# Mutating a minibinder against a halobacterial Mut7-C RNase domain protein

The target is a Mut7-C RNase domain-containing protein from Halobacteria, or possibly one domain of it: MPRQFFLDAMVGKLATYLRMCGYDTRYAGEEDLEADAAIGERVQASGRTLVTRDRDLAASTDGAILLTDREIKGQLAELRDQGVDINLPSEPERCSVCNGRVDAIESGQRPEHAPDGVRIWQCRDCEQYFWKGSHWERMAETVATRSI

The starting design is a 72-residue minibinder: QKVKISDIKKFYENLDNFNEEQKEPLEELVKKNPDQDEISLEEFLKFFSEWGIGFPKDPKDIFEYIFKKSKQ

Predicted starting complex, target first:
């Protein structure tokens, strides 16, 4: 079973990547959590793995992953070093925006600006549309970095 | 109908509670047009058609908001 994550506000871009890799990933910036104690309690109550660059928060939270790199590629490498499987699945499972589940949609519900002939997914919660475009390709390149 | 690239930049810099993924396509649009002063609706929509993930749910609404705001 893949791990479930809770990211503090410093690592919002990483939240996007983990969701696109299929992980259920909560993000403190979306939950209006500011105090370390409140974050620690939420993490413990949910059984999630905290991911943070804050040394004090990591030290006070059992099982936390402390990241030291400010860049997304380094952060992903650090997570791999901790045994996290970092790969983009062929079928998107999670909304990168809100963490909701996504469903493939039928052609009659396509947004006007979607290109013809591509598969489209829509989030159940925030209703964002997704398809594999240039952003997906950039994420795939970033995820592939350091895989030799 | 066109909007200034600088007005797109003002828009995303003033989004207080948006996560970085919601801002990223607008930031990339600005980055990819360093010598261009304005962008048309057609160009804006074409960029988002290529992008594939992100904010907004309907980029036409964002374009029209920025256009309307720029006329005030």
């Amino acid at each position: 079973m893949p791990r479930q994550f809770f990211l503090d506000a410093m690592v919002g871009k990483l939240a996007t990547y983990l969701r696109m890799c299929g992980y259920d990933t909560r993000y403190a910036g979306e939950e209006d959590l500011e105090a370390d104690a409140a974050i620690g309690e939420r993490v413990q109550a949910s059984g999630r793995t905290l991911v943070t660059r804050d040394r004090d928060l990591a030290a006070s939270t059992d099982g936390a992953i402390l990241l030291t790199d400010r860049e997304i590629k380094g952060q992903l490498a650090e997570l791999r070093d901790q045994g996290v499987d970092i790969n983009l699945p062929s079928e998107p499972e999670r909304c990168s925006v809100c963490n909701g589940r996504v469903d493939a949609i039928e052609s009659g519900q396509r947004p006007e600006h979607a290109p013809d002939g591509v598969r489209i997914w829509q989030c159940r919660d925030c209703e964002q549309y997704f398809w594999k475009g240039s952003h997906w390709e950039r994420m795939a390149e970033t995820v592939a970095t350091r895989s030799i | 109908q066109k909007v200034k690239i600088s007005d797109i930049k003002k828009f995303y810099e003033n989004l207080d509670n948006f996560n970085e993924e919601q801002k990223e396509p607008l930031e990339e649009l600005v980055k990819k047009n360093p010598d261009q002063d304005e962008i048309s609706l057609e160009e804006f929509l074409k960029f988002f058609s290529e992008w594939g993930i992100g904010f907004p749910k309907d980029p036409k609404d964002i374009f029209e908001y920025i256009f309307k705001k720029s006329k005030q």

The site includes the target's loop from P111 to P115, a strand from Q128 to F130 followed by W131, and a helix bearing S134, H135 and R138. All structures and binding outcomes here are computer predictions, not measurements. Mutations are always in the binder, and each variant is compared with its parent, the best design so far.

1. Binder E50 makes backbone hydrogen bonds with target S134, while binder K57 lies against target Y129 and forms a salt bridge with E127. Does the E50A/K57E variant bind less well than the parent? Yes, less well, by prediction. A50 keeps the backbone bonds, but E57 finds no steady partner and the binder shifts. Placing a negative charge near target E127 is the likelier cause.

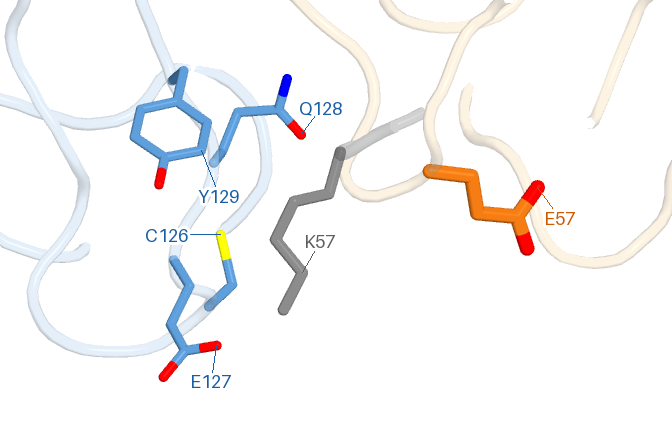
K57E near target E127 and Y129, with the old side chain gray, the new one orange and target residues blue. Only one of the repeated predictions is pictured each time, with dashes for its possible hydrogen bonds; the discussion ignores those that don't recur across predictions.

2. Binder I53, in a loop, rests against target F130 and H135. Does the I53A variant retain less affinity than the parent? No, it is predicted to hold more, and it becomes the parent. A53 touches only H135. Losing a contact does not explain a gain, though a smaller side chain may let the loop settle more comfortably.

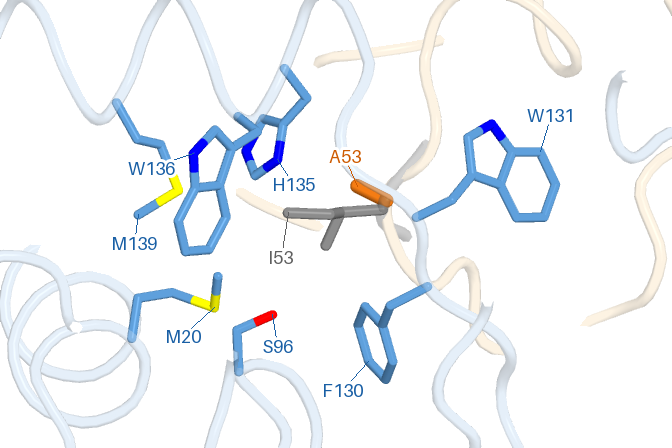
I53A among target F130, W131 and H135.

3. Binder E20 has no steady contact, S49 hydrogen-bonds to target H113 and W131, and binder G54 pairs backbones with target Y129. Assume E20K, S49D and G54P are introduced. Is binding predicted to drop? Yes, sharply, and the binder can no longer be placed reliably. Proline restricts the backbone and lacks an amide hydrogen, so it may spoil the pairing, but the other mutations could contribute.

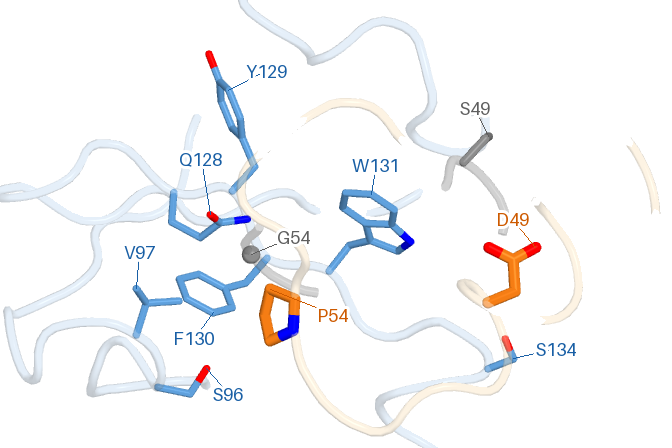
G54P and S49D with target Y129, F130 and W131.

4. Binder F55, in the same loop, hydrogen-bonds to target Q128 through its backbone. Does the F55L variant bind more tightly or more loosely than the parent? Neither; it is predicted to bind about as well, and the parent stays. L55 makes the same bond, suggesting that the aromatic ring adds little here.

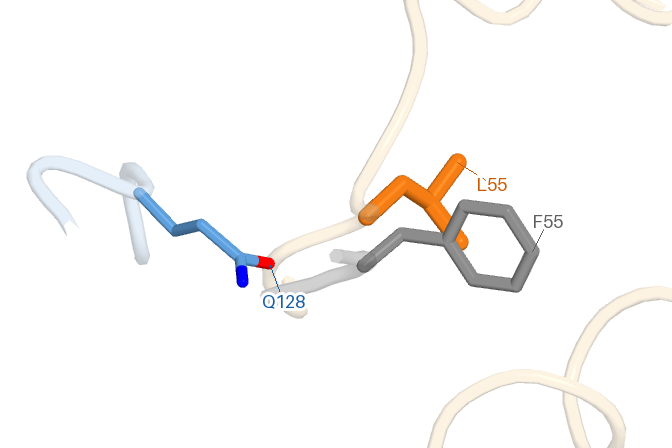
F55L beside target Q128.

5. Binder E50 and G52 pair backbones with target S134 and W131, respectively, and binder A53 touches target H135. Is E50Q/G52L/A53H harmful or helpful? Very harmful, the prediction says. No dependable complex emerges. Larger side chains at 52 and 53 may crowd a loop that runs close to the target, although no mutation is tested separately.

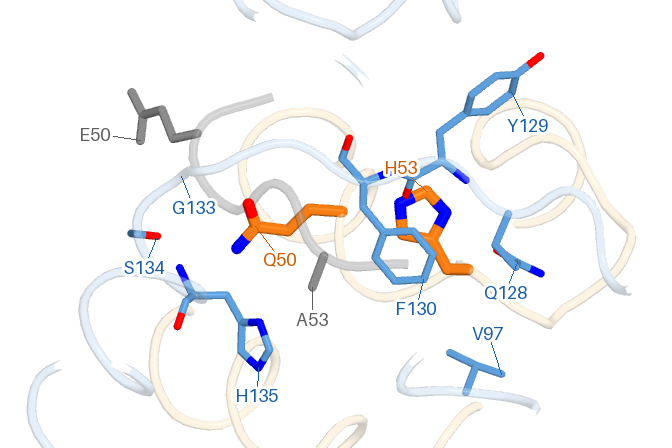
E50Q and A53H, overlaid on the parent's pose, near target F130, S134 and H135.

6. Binder W51, ending the third helix, pairs backbones with target S134 and H135 and leans on H135 and R138. Its neighbor G52 bonds to target W131. Were the binder to carry W51N and G52I, how would it fare? Far worse than the parent, by prediction, with no trustworthy placement. Asparagine gives up a broad aromatic surface, and branched isoleucine may resist a backbone shape that glycine adopts easily.

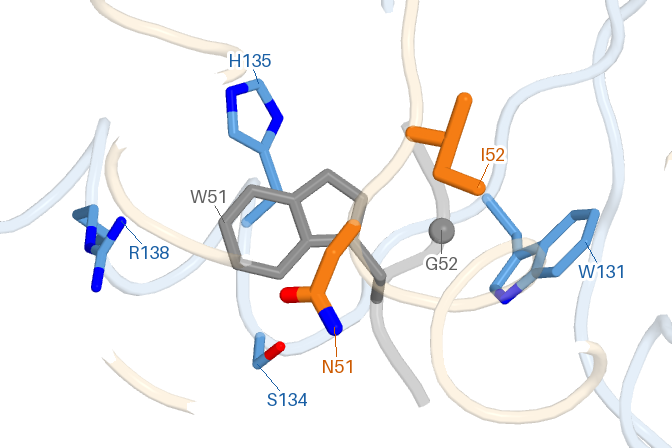
W51N and G52I, overlaid on the parent's pose, with target W131, H135 and R138.

7. Binder G52 and G54 bond to the backbones of target W131 and Y129, while binder A53 meets target H135. Does the G52F/A53H/G54F variant bind less well than the parent? Yes, far less well in the model, which cannot settle on a bound arrangement. Three bulky rings probably keep the two backbones from approaching.

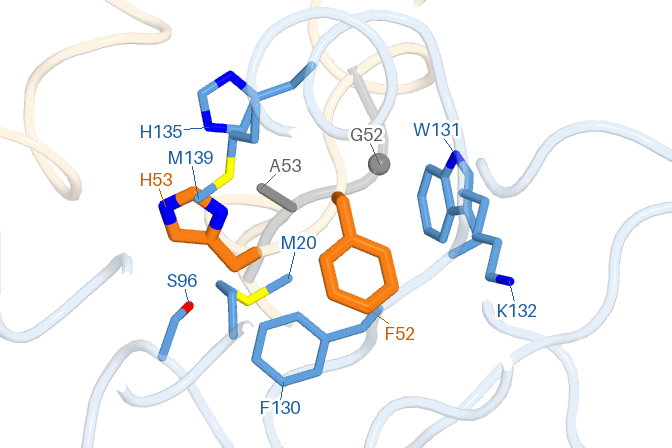
G52F and A53H amid target F130, W131 and H135.

8. Binder E21, in the second helix, touches target T16 and hydrogen-bonds to S96, and binder W51 lies against target H135 and R138. Does the E21L/W51Y variant retain less affinity? No, its predicted affinity is higher, and both mutations carry forward. L21 keeps the T16 contact, while Y51 keeps the backbone bonds and H135 but leaves R138. Binder K57 regains target E127 and Y129. Leucine may tolerate partial burial better than glutamate, but the credit cannot be divided.

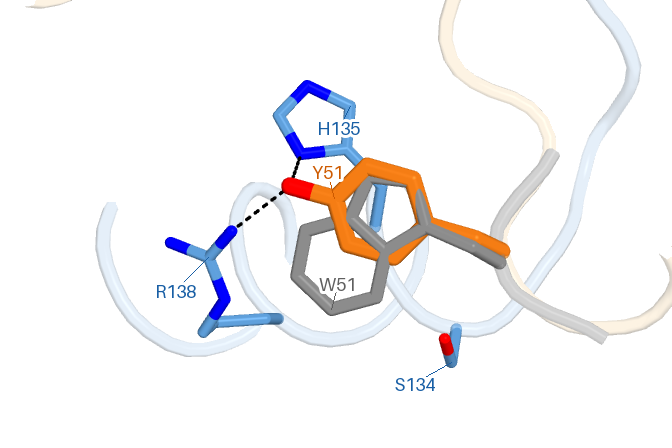
W51Y beside target S134, H135 and R138.

9. Binder S49, in the third helix, hydrogen-bonds to the backbone of target H113, and binder Y51 rests on target H135. Assume S49A and Y51W are introduced. Is binding predicted to drop? Yes, it is. A49 touches target P115 but has no hydroxyl for H113, and W51 reaches target R138 again. Binder K57 loses target E127 and Y129, which may outweigh the added packing.

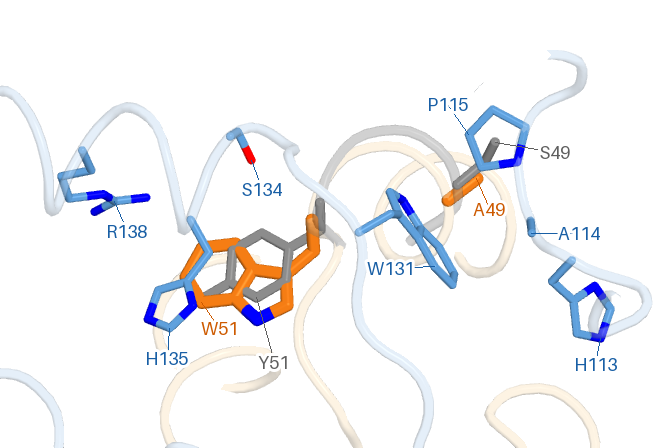
Y51W and S49A with target H113, P115, H135 and R138.

10. Binder E27, in the second helix, has no steady partner, whereas Y51 contacts target H135. Were the binder to carry E27K and Y51W, how would it fare? It is predicted to do worse than the parent. K27 stays unengaged, W51 adds target R138, and binder K57 again loses its partners. The repetition suggests that tyrosine suits this parent better, though Y51W is not tested alone.

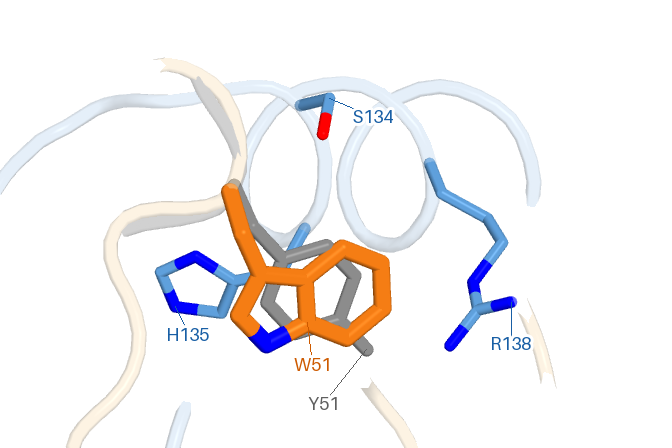
Y51W near target S134, H135 and R138.

11. Binder E20 makes no lasting contact, and A53 sits against target H135. Is E20K/A53Q harmful or helpful? Harmful, according to the prediction. K20 remains free, while Q53 hydrogen-bonds to target S96 and H135 and touches F130. Binder Q22 gains target V97, but binder K57 disengages. Together with I53A, this suggests that position 53 prefers a small residue, although E20K may share the blame.

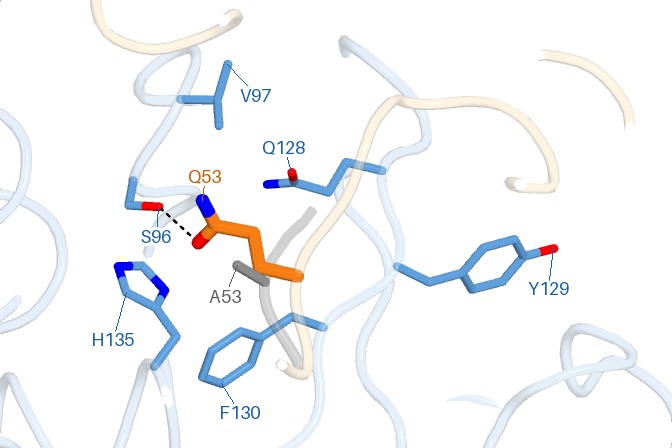
A53Q among target S96, F130 and H135.

12. Binder G54 holds target Y129 by backbone pairing alone. Were the binder to carry G54T, how would it fare? Worse than the parent, as modelled. T54 keeps the pairing, adds a hydrogen bond to Y129's backbone and nestles against target Y129 and W131. Binder L45 also gains target H113. However, binder E24 loses its salt bridge to target R138, and binder K57 leaves Y129, so fitting threonine into this parent may cost more than it brings.

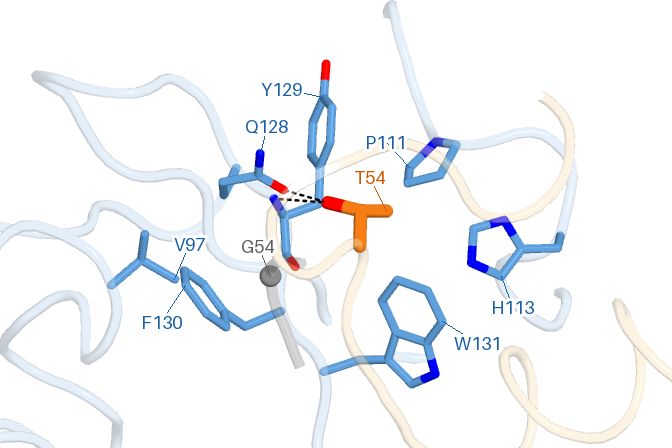
G54T with target P111, Y129 and W131.

13. In the third helix, binder F48 only grazes target H113 and W131, and binder E50 pairs backbones with target S134. Does the F48I/E50Y variant bind less well than the parent? Yes, predicted binding is far weaker, and no reliable complex forms. The old contacts do not explain so large a loss; perhaps F48 supports the binder's own fold.

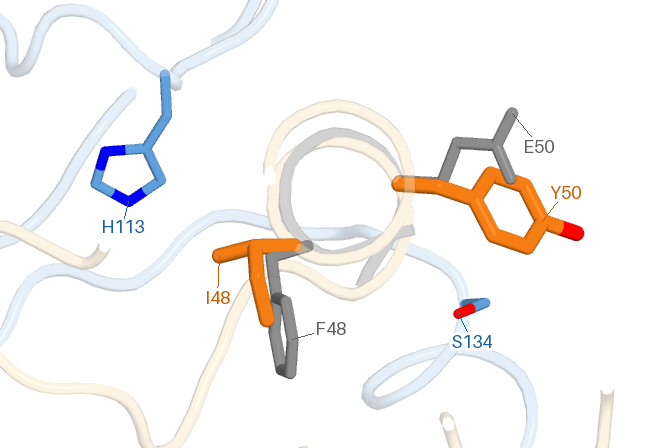
E50Y and F48I near target H113 and S134.

14. Binder N19, in a loop, touches target Y27 and hydrogen-bonds to target E30, while binder E24 forms a salt bridge with target R138. Does the N19D/E24D variant retain less affinity? Yes, it is computed to retain less. D19 loses both partners, D24 merely brushes target K13, and binder K57 leaves target Y129. Plausibly, E30 repels D19, and D24 is too short to reach R138.

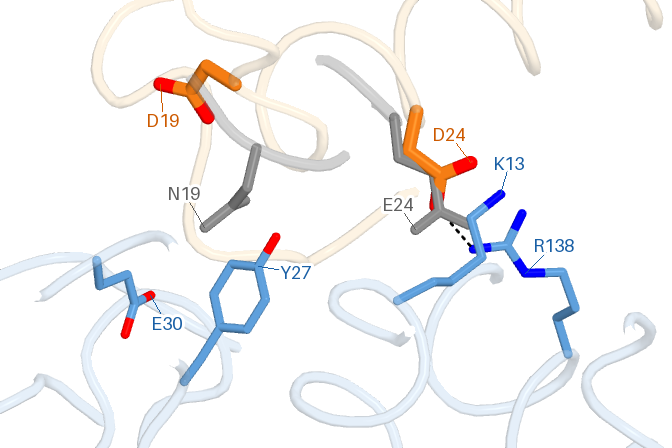
E24D and N19D with target K13, Y27, E30 and R138.

15. Binder S49 bonds to target H113 and W131, and binder E50 to target S134. Assume S49K and E50S are introduced. Is binding predicted to drop? Yes, a drop is predicted. Both positions keep the bonds made by their backbones, but K49 trades the H113 bond for contact with target A114 and P115. A long, charged side chain may fit poorly there, though the charge lost at 50 could also matter.

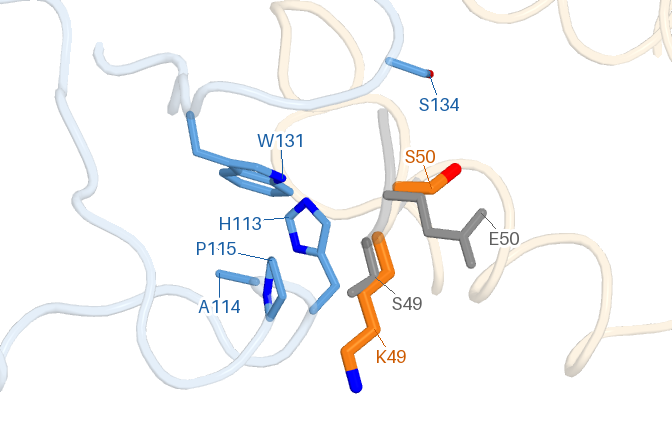
S49K and E50S beside target H113, A114, P115 and S134.

16. Binder P25, in the second helix, has no steady contact, Y51 rests on target H135, and binder G54 pairs with target Y129. Does the P25F/Y51W/G54T variant bind more tightly or more loosely than the parent? More tightly, by prediction, and it becomes the parent. The binder shifts, and T54 now touches target P111, Y129 and W131 and hydrogen-bonds to Q128 and Y129. W51 keeps H135, and F25 remains unengaged. Binder E20 gains target K13, and binder L21 gains target V97 and H135, while binder E24 loses its salt bridge and A53 leaves H135. Since G54T alone and the earlier Y51W variants fare worse, removing proline may reshape the helix so that they fit, but nothing isolates P25F.

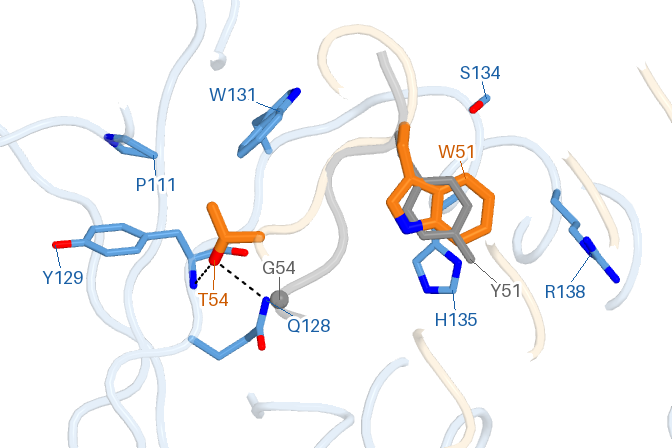
Y51W and G54T with target P111, Q128, Y129, W131 and H135.

17. Binder E28 forms a salt bridge with target R138, and binder S49 bonds to the backbone of target H113. Is E28D/S49A harmful or helpful? Neither, the prediction suggests, so the parent stays. D28 preserves the bridge, and A49 keeps only its backbone bond to target W131. Contacts along the second helix rearrange, with binder E24 and E27 replacing E20 at target K13. The serine hydroxyl seems dispensable here, or its loss is offset.

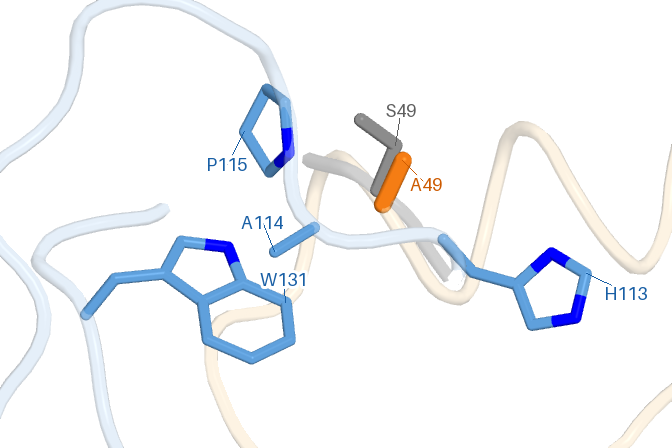
S49A near target H113, P115 and W131.

18. In this parent, binder E27 and E28 both form salt bridges with target R138. Were the binder to carry E27K and E28D, how would it fare? Far worse, by prediction. K27 loses contact, although binder D28 and E24 both bridge to R138. Because the previous variant tolerates E28D, suspicion falls on the charge reversal, which puts lysine near the target's positive R138 and K13.

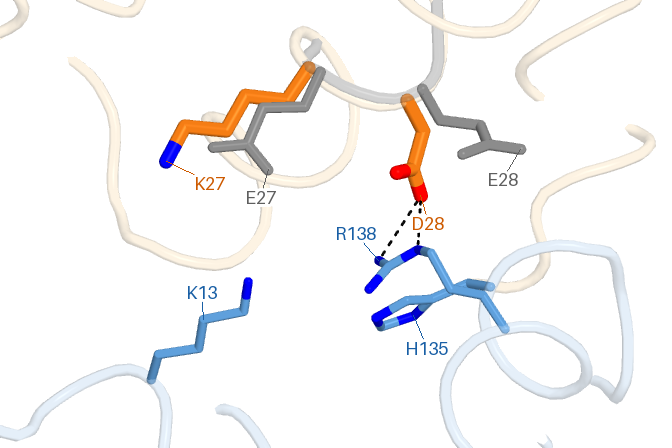
E28D and E27K with target K13, H135 and R138.

19. Binder E28 pairs with target R138, and binder P59, in the fourth helix, rests on target H113. Does the E28D/P59M variant bind less well than the parent? No, about as well in the model, and the parent is kept. D28 holds the bridge, M59 only skims H113, and binder E27 pairs with target K13. Either acid seems to serve at 28, and the proline contact appears not to be essential.

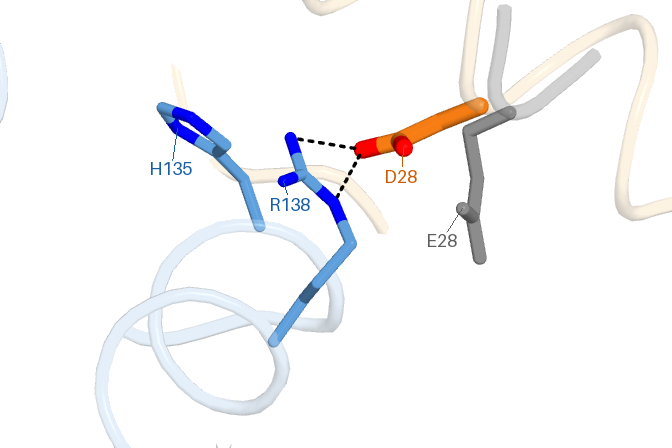
E28D beside target H135 and R138.

The best design is variant 16, which differs from the start by E21L, P25F, I53A and G54T. It is predicted to bind far better than the starting design, with a confidently modelled interface. Its sequence is: QKVKISDIKKFYENLDNFNELQKEFLEELVKKNPDQDEISLEEFLKFFSEWGATFPKDPKDIFEYIFKKSKQ

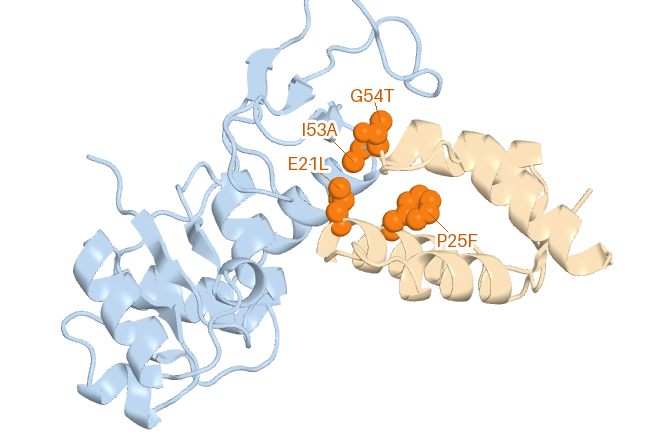
The final complex, with the target pale blue, the binder pale orange and the side chains that differ from the start as orange spheres.

The predictions favor a binder whose residues 49 to 54 lay their backbone along target Y129, W131, S134 and H135. That stretch does best with a small residue at 49, an aromatic ring at 51, glycine at 52 and alanine at 53. Threonine at 54 adds packing and hydrogen bonds, but is favored only in the company of F25 and W51. On the binder's second helix, the favored pattern is leucine at 21 against target V97 and H135, with acidic residues at 24, 27 and 28 facing target R138 and K13.

The predictions argue against bulk at binder positions 52 and 53, proline or a large ring at 54, charge at 49, charge reversal at 27 or 57, and the F48I/E50Y and N19D/E24D pairs. Most of these warnings come from combined mutations, so they apply less surely to any single residue.